A tryptophan lies among glutamates on a helical face of ribonuclease VapC from Actinomycetales bacterium mxb001, and that face is where our nanobody is modelled to sit. Every structure and outcome here is computed, and none is measured.

The target: MIVPDVNLLLYAMNYDSDQHEAAWTWWESAQHGPERIGLAWSVITAYIRLTTSPVVMPRPLSVEQATADARSWTESPLTDMLVPGSEHLHVMERLLDEAGNGGELTSDAHLAALAMENAGTVFSTDHDFARFPSIRWVNPLDR

The starting nanobody: DVQLVESGGGLVQPGGSLRLSCAASESILKYYHMAWYRQGPGEQRELVAVIRTNGITKYADSVKGRFTISRDNAKNMVYLLMSNLRPEDTAVYYCNRYYGEPWGQGTQVTVSS

Computed backbone of the complex, before any changes:
Amino acid sequence: MIVPDVNLLLYAMNYDSDQHEAAWTWWESAQHGPERIGLAWSVITAYIRLTTSPVVMPRPLSVEQATADARSWTESPLTDMLVPGSEHLHVMERLLDEAGNGGELTSDAHLAALAMENAGTVFSTDHDFARFPSIRWVNPLDR
Amino acid sequence: DVQLVESGGGLVQPGGSLRLSCAASESILKYYHMAWYRQGPGEQRELVAVIRTNGITKYADSVKGRFTISRDNAKNMVYLLMSNLRPEDTAVYYCNRYYGEPWGQGTQVTVSS
């Protein structure tokens, strides 16, 4: 199962990004299978927030545009929407203990825990995922 | 479910042109990115072109510069203008929501001399 982080989706949908072509190619290929996509609502909400923000984006999307992007992913037949299990906080605590820190790693630990609970691999350009030795993490743009 | 009906396929010589049409059964196009896909004999279905709700388009490298996707939300229509057709463009062409289901019957395009 492919569990994408928001940064890959931002690159894939932003034609002005230096990493756009590589991220688009990877994301397009991922959405054709055979692997299932595990999509977190935390990733979707972050995508909408970041792409519609004039503080973050020089040319922000409208809400309608950002939700159409998200809809193309959430309504794909290959997508499973991931929800926390009953042990989710315990899994997060273990991951944060492995990293020896909380703070900015807390959202990464949440995504990593969702991936662990679903036998998934986190796909992200954020090297902070290397701080969780118990998870599978890949940066698809490095290779 | 939305019904999508493709039309406009046919037999054409290399270098020819066709315009494919896709009619949606409901007024939903403003909420969805729309795409054209194709499937050649014994091949997997592949993305040809996508048009986002804001009109931004992206094309497969094999058709870039030759094909044009467009949409008319008021008429519930999506179009694919195909120019400079090649034998390799021979396929059944499908219209759908970007990564959507179910699939229609498609429209056959055959390019042969």

Residues are numbered sequentially along each chain, without an antibody numbering scheme. Each design changes the template, meaning the best nanobody so far, and is compared with it.

## Design 1: Across the loops

What does H33K+V50M+E101Y do? Nanobody H33 touches the target's A68 and hydrogen-bonds to D69, while V50 grazes target W24 and E101 rests on target P77.

Prediction: The modelled interface deteriorates, and no reliable pose emerges. All three side chains grow, so crowding is possible, but none can be singled out.

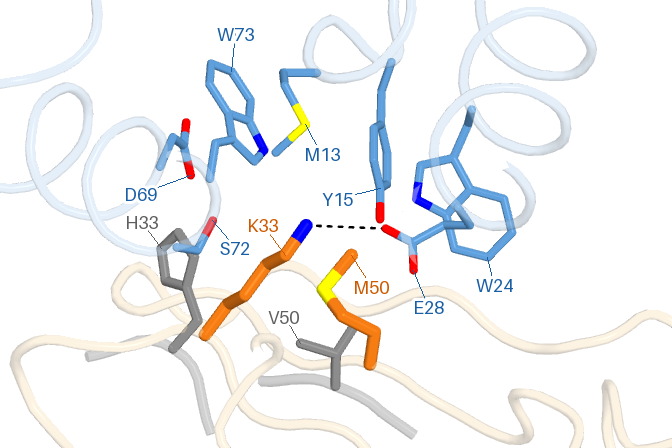
H33K and V50M near target W24 and D69, with old side chains gray, new ones orange and target residues blue. Throughout, dashed lines are the polar contacts of just the one model drawn; the text follows the consensus of the predictions, so the two can differ.

## Design 2: Glycine and proline

How does Y31F+N54G+T57P fare? Y31 hydrogen-bonds through its backbone to target R71, N54 leans on target Q65, and T57 has no steady partner.

Prediction: Computed binding goes up, and this becomes the template. F31 keeps the backbone bond, while G54 and P57 only brush target Q65 and Y15. The contacts don't explain the gain, though glycine and proline may suit the shape of CDR2.

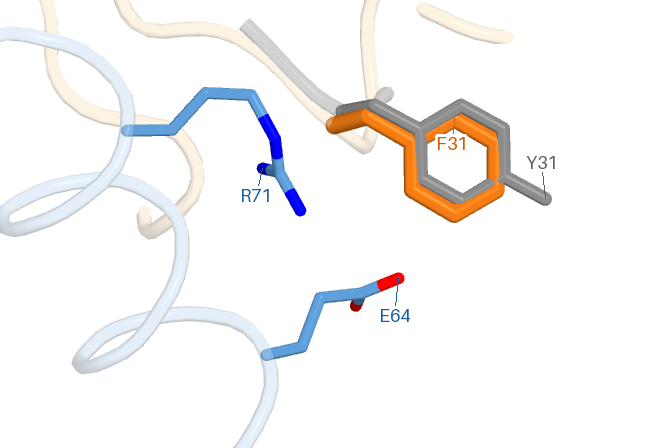
Y31F beside target E64 and R71.

## Design 3: Two aromatic swaps

What about K58W+Y99F? K58 lies against target Y15, H20 and W24, with a hydrogen bond to H20 and a salt bridge to E21. Y99 hydrogen-bonds to target E28 and Q31.

Prediction: This design is less likely to bind, by the model, and has no dependable pose. Both changes remove polar groups that had partners, so either could be responsible.

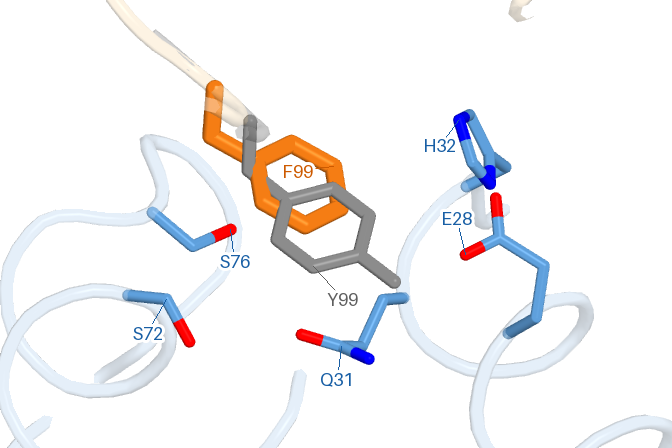
Y99F among target E28, Q31, H32, S72 and S76.

## Design 4: Arginine and tyrosines

Does K30R+F31Y+K58Y help? K30 grazes target E64, F31 holds the backbone bond to target R71, and K58 pairs with target E21.

Prediction: It is inferior by the score, with its placement uncertain. F31Y only restores a starting residue. Losing K58 is the shared suspect with design 3, since neither ring can replace its positive charge.

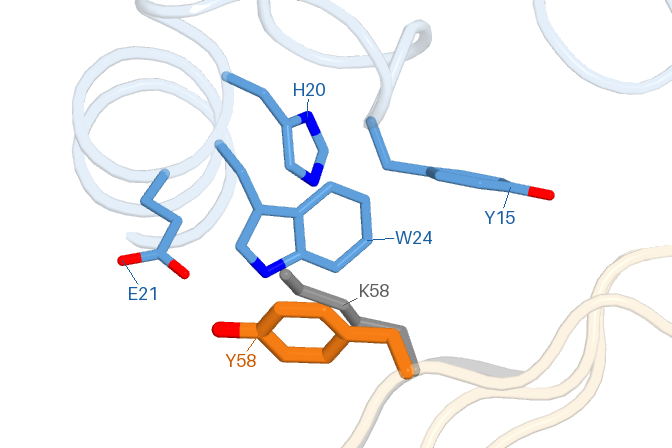
K58Y near target Y15, H20, E21 and W24.

## Design 5: The CDR3 tyrosines

What happens with Y98L+Y99F? Both tyrosines hydrogen-bond to target E28, and Y99 also bonds to target Q31.

Prediction: The modelled interface improves greatly, giving a new template. L98 packs against target W24 and S72. F99 nestles among target W24, W27, E28, Q31, S72 and W73, and nanobody V50 now presses on W24 too. Burying nonpolar side chains among tryptophans apparently outweighs the lost hydrogen bonds. Y99F also appeared in design 3, which adds to the suspicion on K58W there.

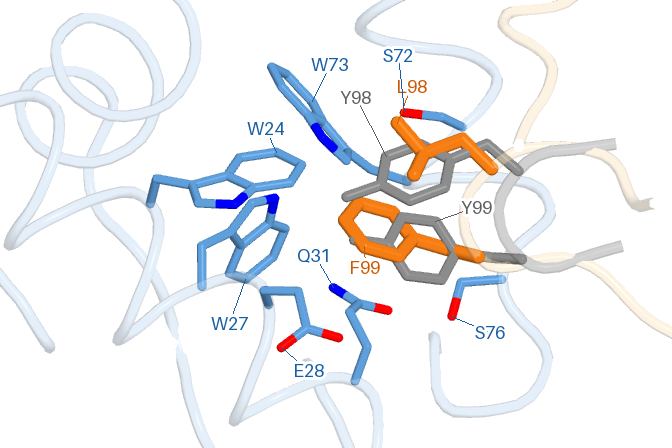
Y98L and Y99F with target W24, W27, E28, Q31, S72 and W73.

## Design 6: Valine and proline

Where does L98V+E101P lead? L98 sits against target W24 and S72, and E101 against target P77.

Prediction: Computed binding goes down sharply. V98 barely reaches target S72 and E75. P101 retains the P77 contact and nanobody Y37 meets target H32, but F99 loses target W27 and W73. The shorter valine, the rigid proline or both may unseat the loop.

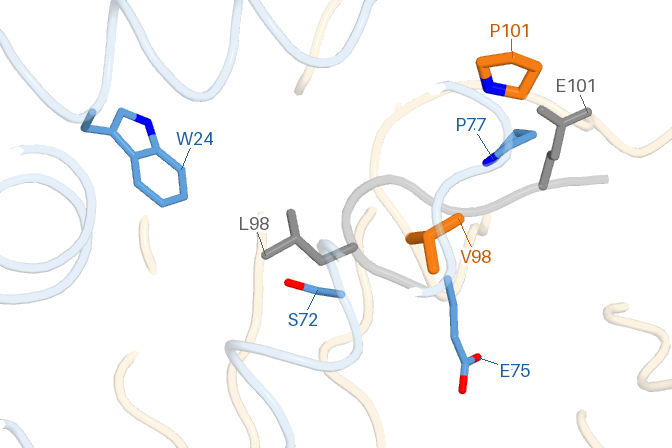
L98V and E101P near target W24, S72, E75 and P77.

## Design 7: One change per loop

What comes of K30R+R52S+F99L? K30 now has no steady partner, and F99 sits among the target's tryptophans. R52 touches target M13 and Y15, hydrogen-bonds to the M13 backbone and forms a salt bridge with target D69.

Prediction: The design is predicted to bind far worse, and the model cannot place it confidently. Serine lacks arginine's reach and charge, and leucine offers less surface than phenylalanine. Either loss could matter.

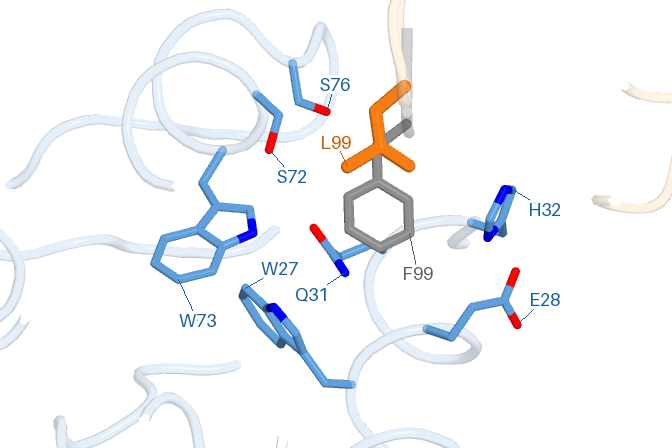
F99L near target W27, E28, Q31, S72 and W73.

## Design 8: Larger side chains

How does G54L+F99W compare? G54 skims target Q65, while F99 occupies the pocket lined by target W24, W27 and W73.

Prediction: Computed binding is about unchanged, so the template stays. L54 packs on Q65 and W99 keeps the phenylalanine's partners, but nanobody L98 loses target W24 and S72. The larger ring seems to fit, perhaps at its neighbor's expense.

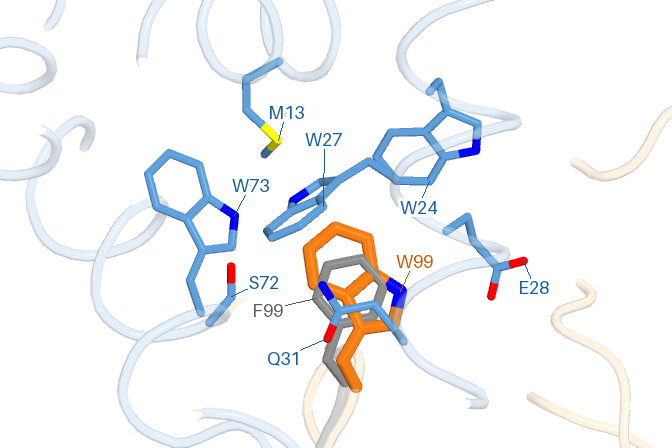
F99W among target M13, W24, W27, E28, Q31, S72 and W73.

## Design 9: Two positive charges

What is the effect of K30L+R97P? K30 has no regular contact, whereas R97 forms a salt bridge with target E75.

Prediction: The two designs are about level by the score, and the template is kept. Neither new residue finds a steady partner. The salt bridge looks dispensable, possibly because water competes for it.

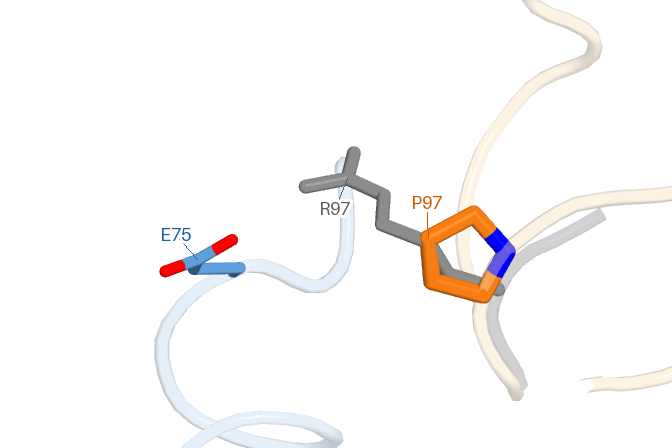
R97P near target E75.

## Design 10: Polar replacements

Does F31K+P57Q make a difference? F31 bonds to target R71 through its backbone, and P57 lightly touches target Y15.

Prediction: The modelled interface holds roughly steady, and neither change is carried forward. K31 keeps the bond and also packs against R71, while Q57 gains a backbone hydrogen bond with Y15. Such bonds may depend little on the side chain.

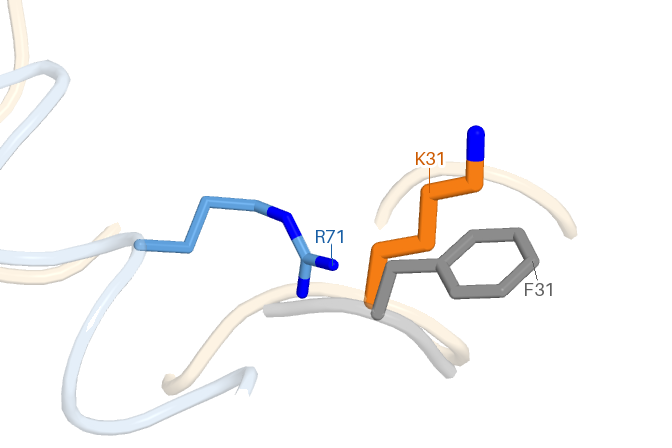
F31K beside target R71.

## Design 11: Two arginines

What follows from R52T+R97Y? R52 links target M13, Y15 and D69, and R97 pairs with target E75.

Prediction: This one is much less likely to bind, by the model, and lacks a trustworthy pose. Design 9 gave up R97 without evident cost, so losing R52 is the likelier cause, although a bulky Y97 could contribute.

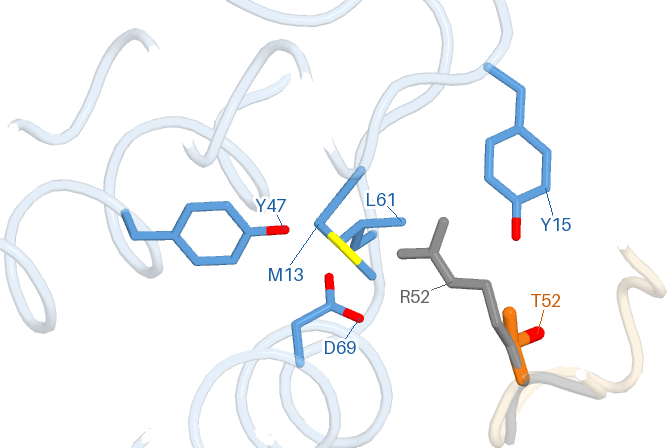
R52T, laid onto the template's pose, near target M13, Y15, Y47, L61 and D69.

## Design 12: Histidine in CDR3

How about G54L+L98H+E101M? G54 grazes target Q65, L98 touches target W24 and S72, and E101 meets target P77.

Prediction: The modelled interface deteriorates badly. L54 and M101 pack on Q65 and P77. H98 touches W24 and hydrogen-bonds to target E28, while F99 trades target W24 and W27 for H32. As with the original tyrosine, bonding to E28 may hold the loop away from its best fit, though position 98 is not tested alone.

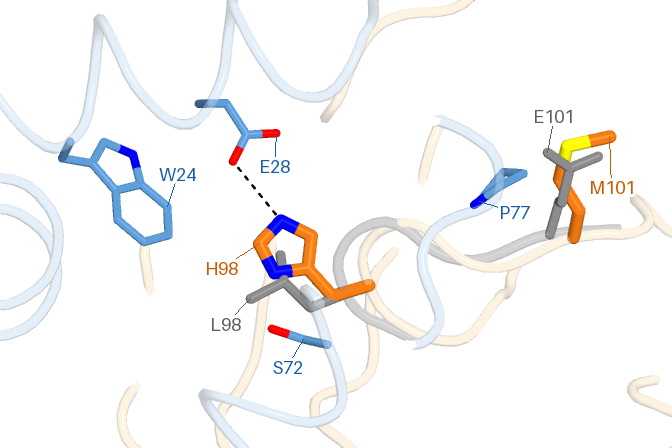
L98H and E101M near target W24, E28, S72 and P77.

## Design 13: Two rings exchanged

What does Y32R+F99L bring? Y32 lies against target R71 and hydrogen-bonds to target E75, while F99 fills the tryptophan pocket.

Prediction: It is far inferior by the score, and no convincing pose appears. R32 might be repelled by R71, and L99 may underfill the pocket.

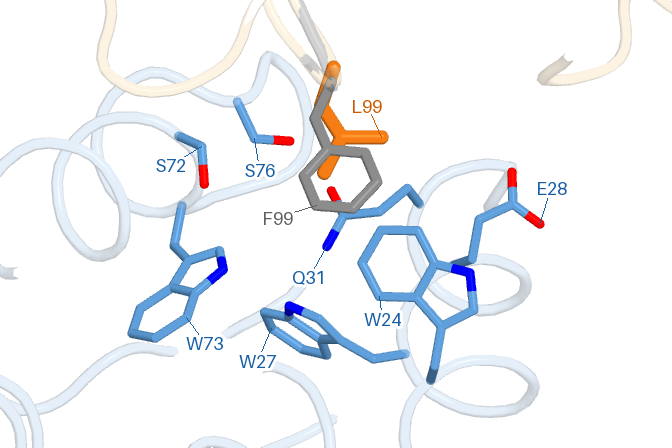
F99L, laid onto the template's pose, among target W24, W27, E28, Q31, S72 and W73.

## Design 14: Around target A68

What happens with H33N+T53I? H33 touches target A68 and hydrogen-bonds to target D69, and T53 also rests on A68.

Prediction: Computed binding goes up substantially, and this is the new template. N33 preserves the A68 contact and the D69 bond. I53 spreads across target E64, Q65 and A68, adding a backbone hydrogen bond with Q65. Fuller coverage of this helix plausibly helps, but the credit belongs to the pair.

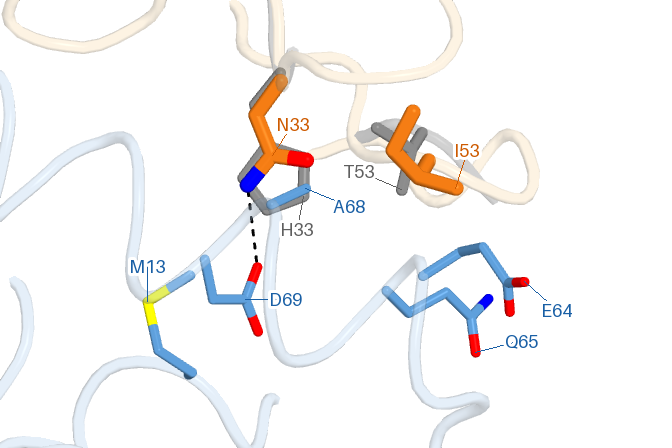
H33N and T53I with target M13, E64, Q65, A68 and D69.

## Design 15: Trading places

Can the neighbors swap, as L98F+F99L? L98 touches target W24 and S72, while F99 reaches target W24, W27 and W73.

Prediction: The swap is predicted to bind worse. F98 keeps only W24, and L99 touches target Q31 and S72 but none of the tryptophans. Nanobody L47 also loses W24, and K58 no longer packs on target H20. The ring seems to belong at 99.

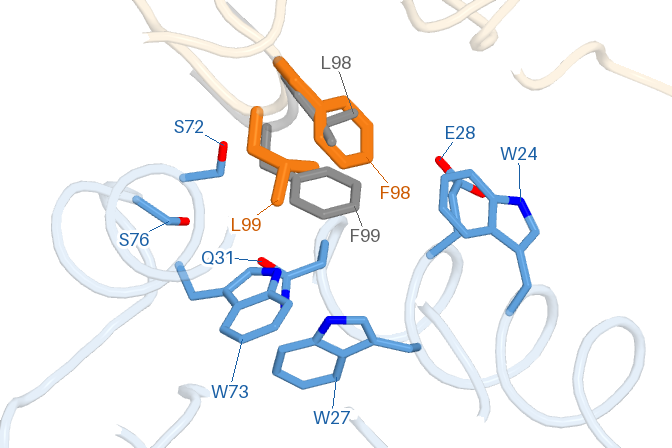
L98F and F99L near target W24, W27, Q31, S72 and W73.

## What this target wants

Design 14 is the best overall, carrying Y31F+H33N+T53I+N54G+T57P+Y98L+Y99F. It has a confidently modelled interface and is predicted to bind far better than the start.

The final nanobody: DVQLVESGGGLVQPGGSLRLSCAASESILKFYNMAWYRQGPGEQRELVAVIRIGGIPKYADSVKGRFTISRDNAKNMVYLLMSNLRPEDTAVYYCNRLFGEPWGQGTQVTVSS

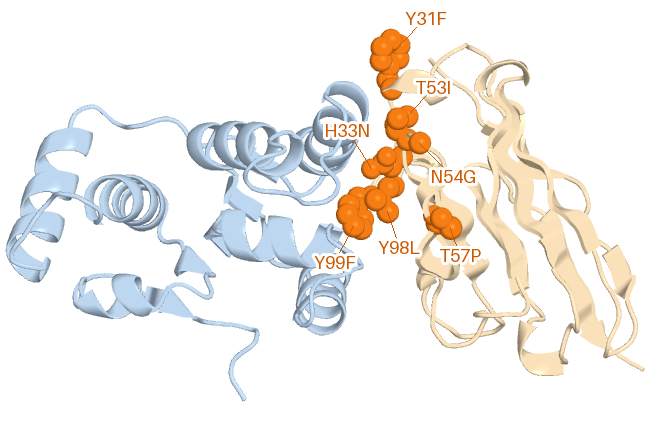
The final complex, with the target pale blue, the nanobody pale orange and changed side chains as orange spheres.

The predictions favor a nonpolar core against target W24, W27 and W73, with leucine at nanobody position 98 and phenylalanine, or possibly tryptophan, at 99. Around it, they favor R52 and K58 facing target D69 and E21, Y32 beside target R71 and E75, and the N33 and I53 pair over target A68. Nanobody positions 30, 31, 54, 57 and 97 appear more forgiving.

They argue against leucine at 99, polar rings or valine at 98, short side chains at 52 and aromatics at 58. Because every change came with others, these are inferences from combinations.